# Minibinder variants against Plasmodium berghei P47

The target was the 6-Cys domain of the female gametocyte surface protein P47 from Plasmodium berghei.

Target sequence: NIDGCDFTVPKGKGLYKNGFALSEINNDEEICTVHIGRGQNSNAAGLKCPYNLTPAHCFKHVLYEKKYKNGNNVFQTFLLDDVLRTVDIEYYYNAKLSAHIVGIPTIPEKSETVRCVCEHDGKKGIMELKISSSKN

Starting binder sequence: QRRRFSLNDILGASAATAAYMIEQLSESELEFGIQFFTAVLHSKQGDSDDPEDRALAKSVERNLRNFRAELARKRQ

This is the structural model for those sequences.
Amino acid sequence: NIDGCDFTVPKGKGLYKNGFALSEINNDEEICTVHIGRGQNSNAAGLKCPYNLTPAHCFKHVLYEKKYKNGNNVFQTFLLDDVLRTVDIEYYYNAKLSAHIVGIPTIPEKSETVRCVCEHDGKKGIMELKISSSKN
Amino acid sequence: QRRRFSLNDILGASAATAAYMIEQLSESELEFGIQFFTAVLHSKQGDSDDPEDRALAKSVERNLRNFRAELARKRQ
């Protein structure tokens, strides 16, 4: 299986290595963490969300917490190209399966964390994609 | 490190153009493409009656075979 989050099936049974059915989480939200990049198994990751996806065009757009000098840190929508400062990112979307794929052939010099959120019936599955830098 | 063309460029190319593009890829670029195309195929759980899905799956499978063949050739 490839790295990724499938929010439609019970833990351990999905299209991707990670994920969980939103109906099975106990809290209002739960995080599905995926690591890619240097020192990881892969430079590609997937997300399956047939529900309300924020940003709708994940992974082309992602939620990113940019830290400002004034301490006002808020997750906002950014182009992933801008977060990683590259145009070499591969994106794929299978509309019928609501499956999103991202591939990062050139690993950035600085580690970055981005999010996409899958929501259904008041429950949120947060895909947290951690992209490990080319440096140590 | 900068790639000359994307995997989507290869998927959309004619057979002759795709073959030319694939020959230009390094071993690391071929390995990445295999990972990416494998992920795309996994997104298509099970068989589908939709002709568009079958055509896409065939195109991705063909490119996956060609990437693997080229990688093997470069490793000789």

All structures and binding outcomes were predicted by computation, and none was measured experimentally.

## The surface around target Glu90

In round 1, the R3I variant was predicted to engage the target about as strongly as the starting design, which remained the running best. Arg3, in the binder's N-terminal loop, had rested against target Asp88 and formed a salt bridge with target Glu90, whereas Ile3 made no consistent contact. Binder Phe36 also lost its contact with target Tyr92. The salt bridge appeared to contribute little.

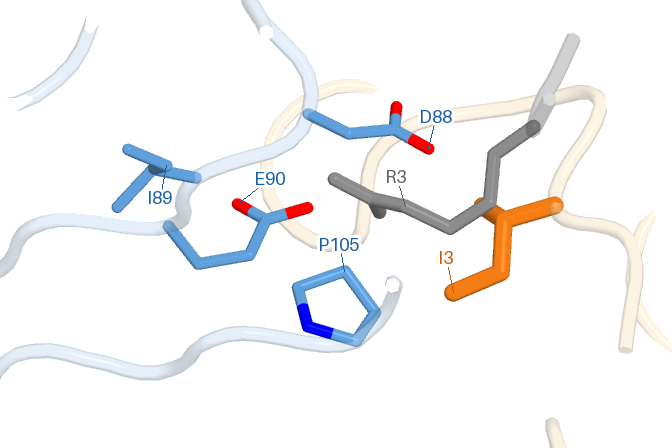
R3I, with the old side chain in gray, the new one in orange, and target Asp88, Ile89, Glu90 and Pro105 in blue. Each close-up shows one of several predicted models, with close polar atoms joined by dashes; the text goes by what most predictions agree on, which may be fewer bonds.

For the F32W variant in round 2, the predicted affinity declined. Phe32, on binder helix 3, had lain against target Asn43, Glu90, Gly103, Ile104 and Pro105. The variant could not be placed reliably on the target, so a poor fit of the larger indole ring was only a possible explanation.

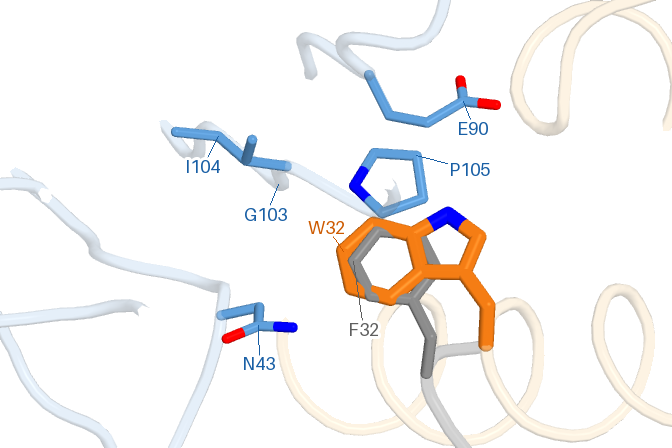
F32W beside target Asn43, Glu90, Gly103, Ile104 and Pro105.

After N8Y/F36V in round 3, modelled binding deteriorated. Asn8, on binder helix 1, had hydrogen-bonded to the backbone of target Tyr91, while Phe36 on helix 3 had covered target Glu90, Tyr92 and the strand from Ile101 to Gly103. No dependable binding geometry emerged, and the effects of the two mutations could not be separated.

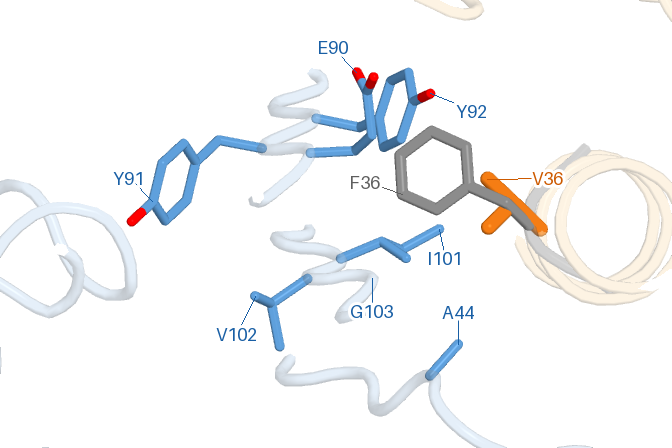
F36V with target Glu90, Tyr92, Ile101, Val102 and Gly103.

In round 4, the F36L variant's computed affinity decreased. Leucine kept the position hydrophobic but lacked the broad, flat ring that had lain across the target strands. Hydrophobicity alone therefore seemed insufficient, although the variant's placement was too uncertain to show its contacts.

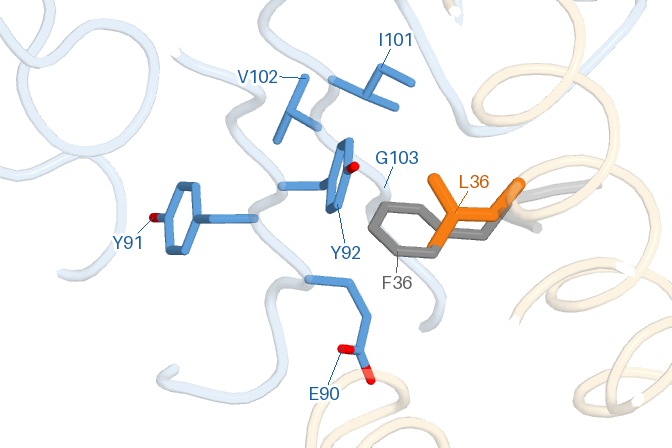
F36L with target Glu90, Tyr91, Tyr92 and Ile101 to Gly103.

The F36H variant of round 5 was predicted to engage the target less strongly than the running best, again without a reliable pose. Histidine offered a flat ring, but a smaller and more polar one. Together with leucine, it suggested that this site suited both the shape and the nonpolar character of phenylalanine.

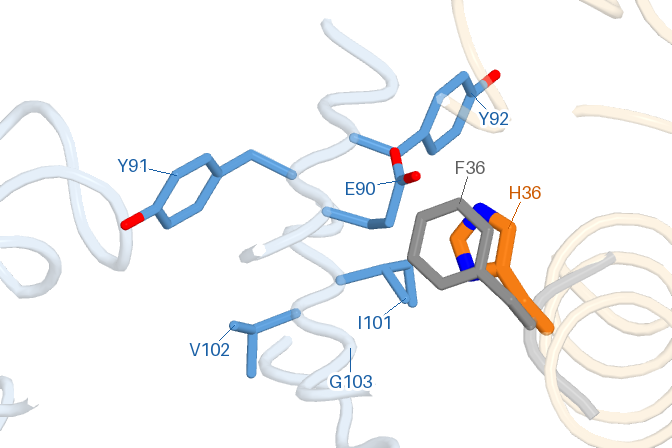
F36H, superimposed on the earlier design's pose, with target Glu90, Tyr92 and Ile101 to Gly103.

## Binder helix 3 and the following loop

For the S43V variant in round 6, the predicted affinity improved greatly, and it became the running best. Ser43, on binder helix 3, had only grazed target Tyr16, Tyr92, Asn94, Leu97 and Ala99. Valine settled against target Asn94, Ala99 and Ile101, probably filling a largely hydrophobic recess better than the small, polar serine had. Binder His42 also gained packing and a hydrogen bond with target Asn1, while binder Phe36 and Ala39 lost contact with target Val102 and Ile101, respectively.

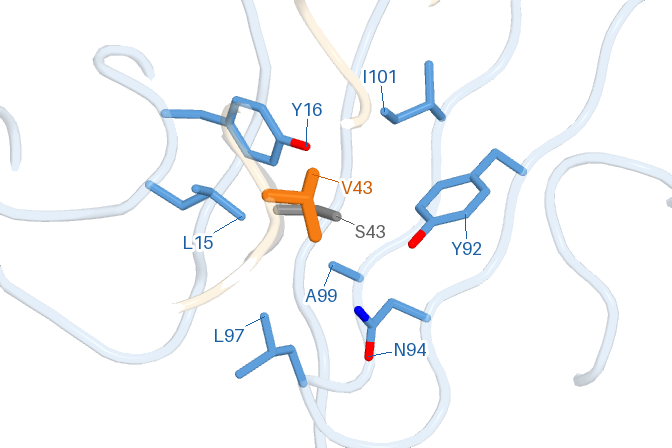
S43V among target Tyr16, Tyr92, Asn94, Leu97, Ala99 and Ile101.

After F32V in round 7, computed binding deteriorated sharply. Binder Val32 still met target Asn43 and Gly103 to Pro105 but no longer reached Glu90. Binder Phe36 lost target Gly103 and binder His42 lost target Asn1, and new contacts elsewhere with target Ile101 and Lys96 did not compensate. The short, branched side chain probably could not reproduce the fit of the ring.

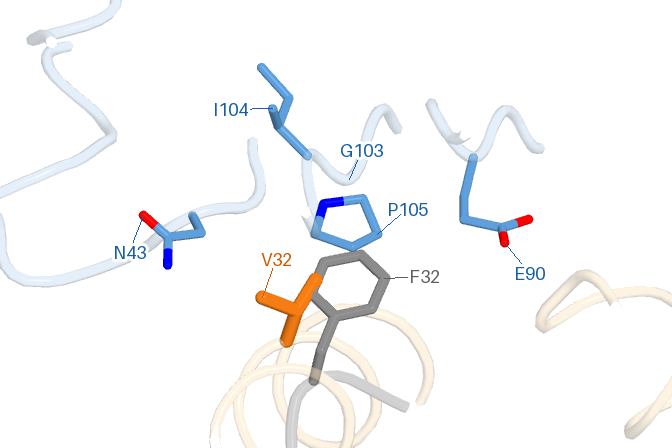
F32V with target Asn43, Glu90 and Gly103 to Pro105.

In round 8, the A39M variant's predicted affinity decreased. Ala39, on binder helix 3, had contacted target Ile2, and methionine extended to target Ala44, Ala45 and Ile101 as well. Binder His42 exchanged its interactions with target Asn1 for contact with Ile2. The added contacts did not explain the decline, although the longer side chain may have crowded a closely fitting site.

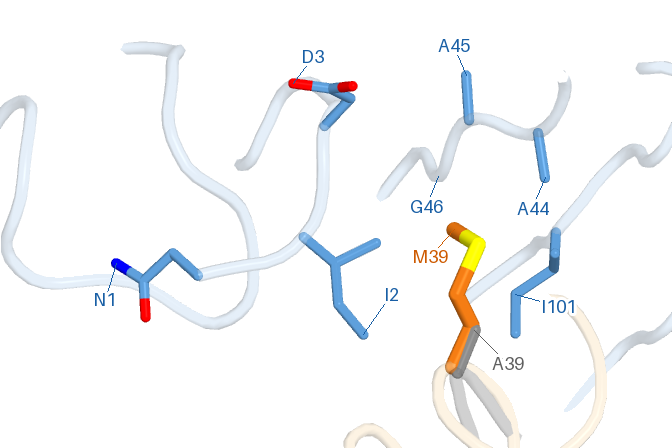
A39M near target Asn1, Ile2, Ala44, Ala45 and Ile101.

The K44L/D47N variant of round 9 was predicted to engage the target more strongly than the running best, and both mutations were carried forward with S43V. Neither Lys44 on binder helix 3 nor Asp47 in the following loop had made a lasting contact. Leu44 now brushed target Tyr92, Asn94 and Leu97, and Asn47 lay against that same leucine, although binder His42 lost its interactions with target Asn1. Removing charges beside a hydrophobic patch may have helped, but neither mutation was tested alone.

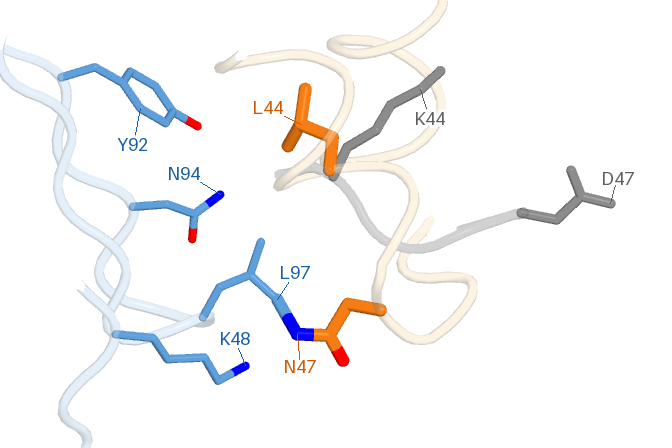
K44L/D47N with target Lys48, Tyr92, Asn94 and Leu97.

## The target loops at Asn43 and Pro105

For the S6N/F32Y variant in round 10, the modelled affinity declined. Binder loop position 6 made only marginal contact with target Glu90 as either serine or asparagine. Binder Tyr32 kept the contacts of phenylalanine and added a hydrogen bond to target Glu90, while binder Arg3 and Ala39 gained target Pro105 and Ile101, respectively. These additions did not account for the loss, which could not be assigned to either mutation from this pair.

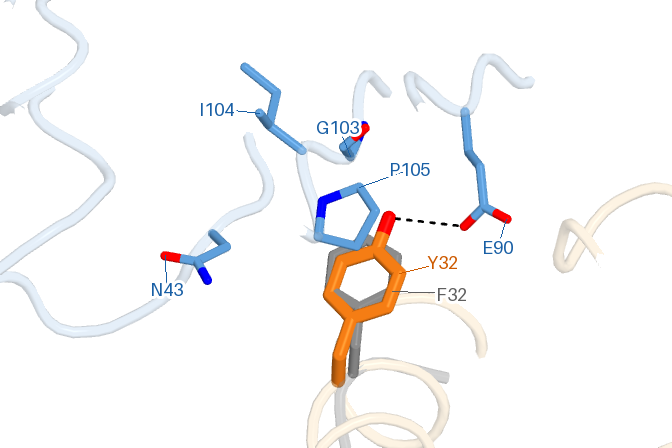
F32Y beside target Asn43, Glu90, Gly103, Ile104 and Pro105.

After F32W in round 11, now on the S43V/K44L/D47N background, predicted binding deteriorated markedly. Binder Trp32 reached target Ala44 but gave up Ile104. Binder Phe36 lost target Gly103 and binder Val43 lost target Ala99, although binder His42 gained a hydrogen bond to the backbone of target Leu15. The bulkier ring may have altered how the whole helix sat.

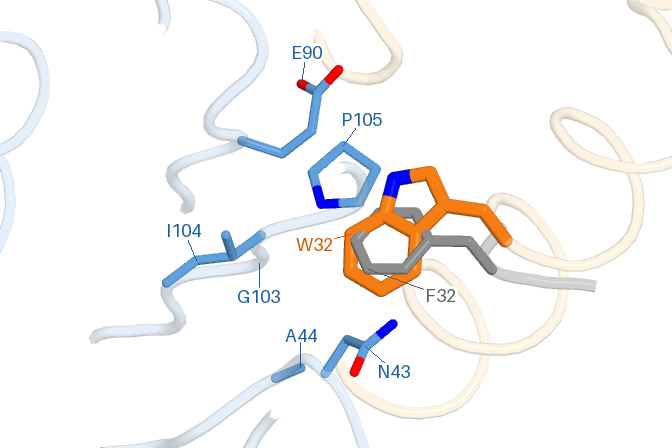
F32W with target Asn43, Ala44, Glu90 and Gly103 to Pro105.

In round 12, with F32Y alone, the computed affinity decreased steeply. This time binder Tyr32 formed no hydrogen bond to target Glu90, and it lost contact with target Ile104. The added hydroxyl may have been hard to accommodate or costly to remove from water. The result made tyrosine a likely contributor to the decline in round 10.

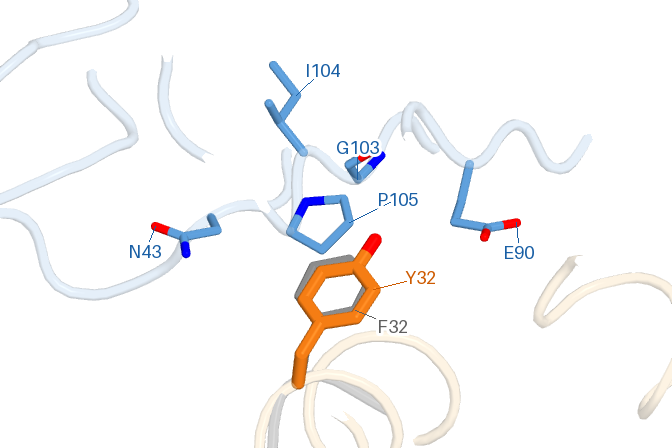
F32Y with target Asn43, Glu90 and Gly103 to Pro105.

The Q35R variant of round 13 was predicted to engage the target less strongly than the running best. Gln35, on binder helix 3, had leaned on target Ser42 and hydrogen-bonded to the backbone of target Asn43. Arginine lost both interactions and merely skimmed that asparagine, with accompanying contact changes at binder His42 and Val43. The shorter, neutral amide seemed better matched to this target loop.

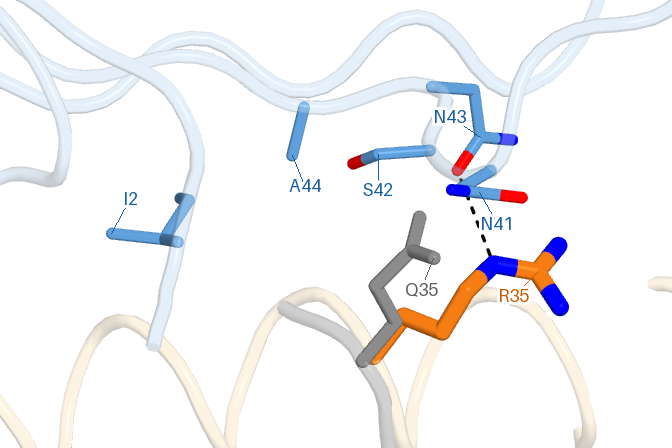
Q35R near target Ile2, Asn41, Ser42, Asn43 and Ala44.

## The target loop at Lys96 and Leu97

For the N47F variant in round 14, the predicted affinity held steady, and Asn47 was retained. Both side chains at this binder loop position contacted target Leu97, and no other contact changed. The extra hydrophobic surface of the ring apparently found nothing further to cover.

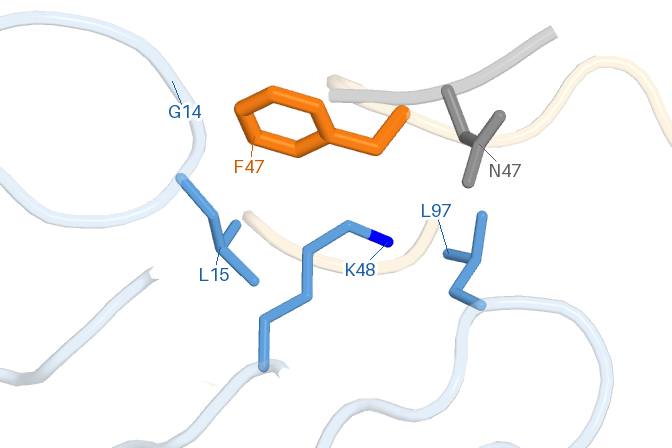
N47F with target Gly14, Leu15, Lys48 and Leu97.

After D53A in round 15, modelled binding remained comparable, and the running best was unchanged. Asp53, on binder helix 4, had made only glancing contact with target Asn94, Lys96 and Leu97 in this background. Alanine made no persistent contact, and binder Leu11 lost target Tyr92. The carboxylate thus seemed dispensable despite the nearby target lysine.

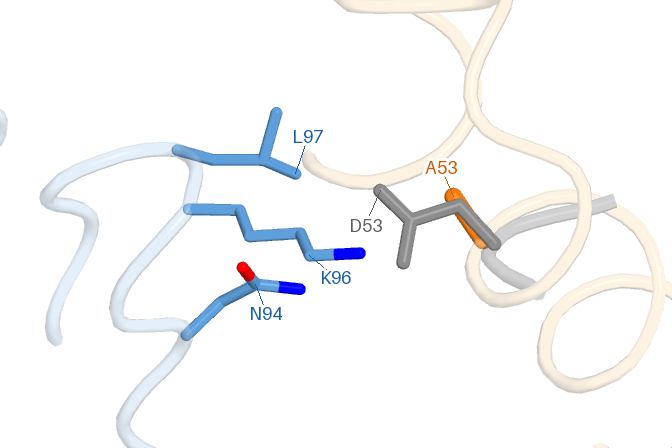
D53A beside target Asn94, Lys96 and Leu97.

## The length of binder helix 3

In round 16, the F32M/V40L variant's predicted affinity decreased greatly. Binder Met32 touched the same target residues as phenylalanine had, and binder Leu40, like valine, met target Tyr92 and Ile101. Binder Phe36 and Ala39 gained contacts, while binder Leu11 lost target Tyr92. These changes did not explain so large a drop. Either the flexibility of methionine or the bulk of leucine could have contributed.

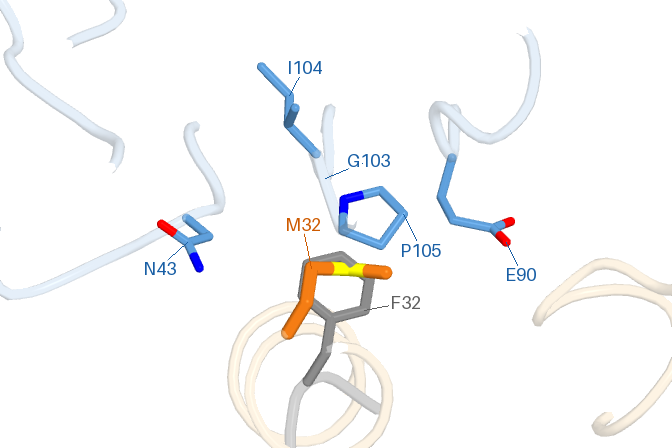
F32M with target Asn43, Glu90 and Gly103 to Pro105.

The G46A variant of round 17 was predicted to engage the target more strongly than the running best, and replaced it. Gly46, at the end of binder helix 3, had made no regular contact, and the new methyl group lightly touched target Leu15 and Leu97. Because alanine favors helices more than glycine does, the gain may have reflected a steadier helix end as well as this small nonpolar contact.

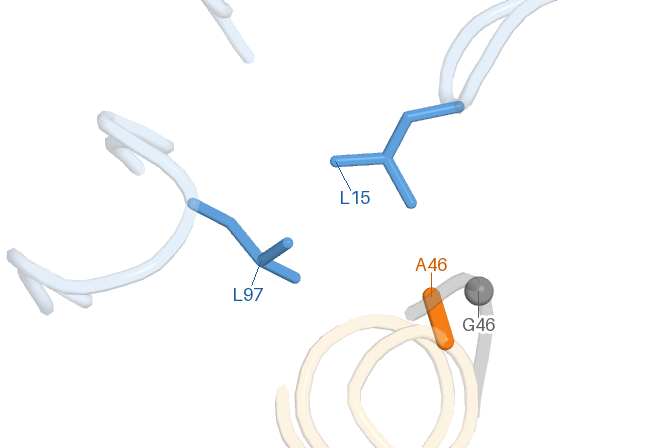
G46A near target Leu15 and Leu97.

For the F32I variant in round 18, the computed affinity declined. Binder Ile32 kept only target Pro105, losing Asn43, Glu90, Gly103 and Ile104. Nearby, binder Phe36 exchanged target Gly103 for Tyr91 and Tyr92. As with valine, a branched aliphatic side chain appeared to be a poor substitute for the flat ring.

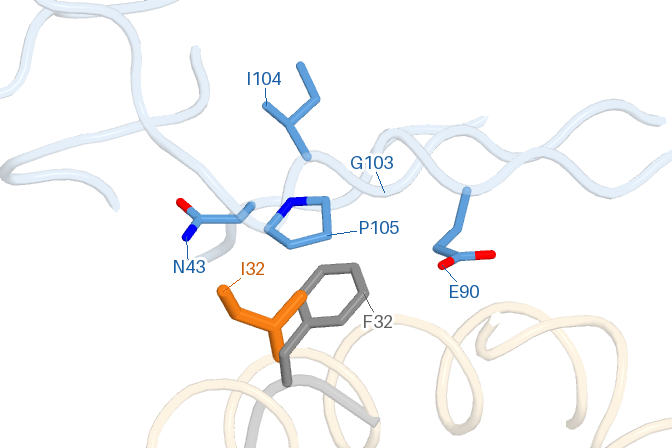
F32I beside target Asn43, Glu90, Gly103, Ile104 and Pro105.

After N8Q/F32H in round 19, predicted binding deteriorated. Binder Gln8 preserved the hydrogen bond to the backbone of target Tyr91, but the bond from its own backbone to target Glu90 was lost. Binder His32 retained only target Gly103 and Pro105. The smaller, more polar ring was a plausible cause, although both positions lost interactions and neither mutation was isolated.

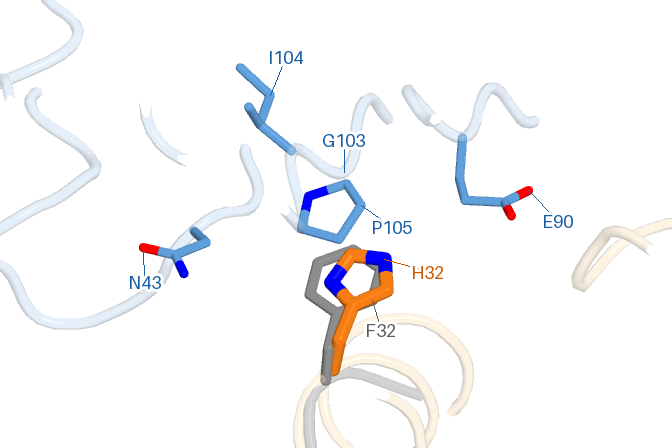
F32H with target Asn43, Glu90 and Gly103 to Pro105.

## The interface as a whole

The overall best design was the round 17 variant, S43V/K44L/G46A/D47N. It was predicted to bind far better than the starting design, and its interface was modelled with confidence.

Final binder sequence: QRRRFSLNDILGASAATAAYMIEQLSESELEFGIQFFTAVLHVLQANSDDPEDRALAKSVERNLRNFRAELARKRQ

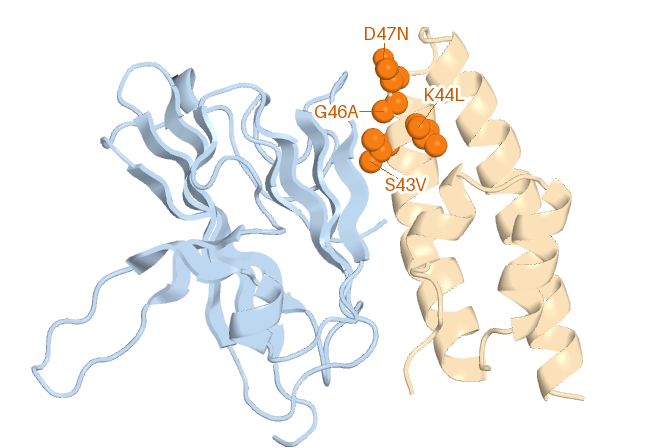
The final complex, with the target in pale blue, the binder in pale orange, and the side chains that differ from the start as orange spheres.

The predictions favored a binder that laid the nonpolar face of helix 3 across the target strands bearing Tyr92 and Ile101. Phenylalanine was preferred at binder positions 32 and 36, since every variant that replaced either fared worse, whether the substitute was larger, smaller or more polar. Further along the helix, they favored compact nonpolar side chains: alanine at 39 and 46, and above all valine at 43. Binder Val40 contacted target Tyr92 but was never varied alone, and the uncharged Leu44 and Asn47 were favored as a pair, with phenylalanine also tolerated at 47.

Around this core, the predictions favored keeping binder Gln35 and its hydrogen bond to the backbone of target Asn43. Binder Leu7 and Asn8 supplied further hydrogen bonds to the target strand at Glu90 and Tyr91, although their separate value was not established. The charges of binder Arg3 and Asp53 could each be removed at little predicted cost. The changes to avoid were replacing either phenylalanine and placing a long side chain such as arginine at 35 or methionine at 39, even where a model showed new contacts.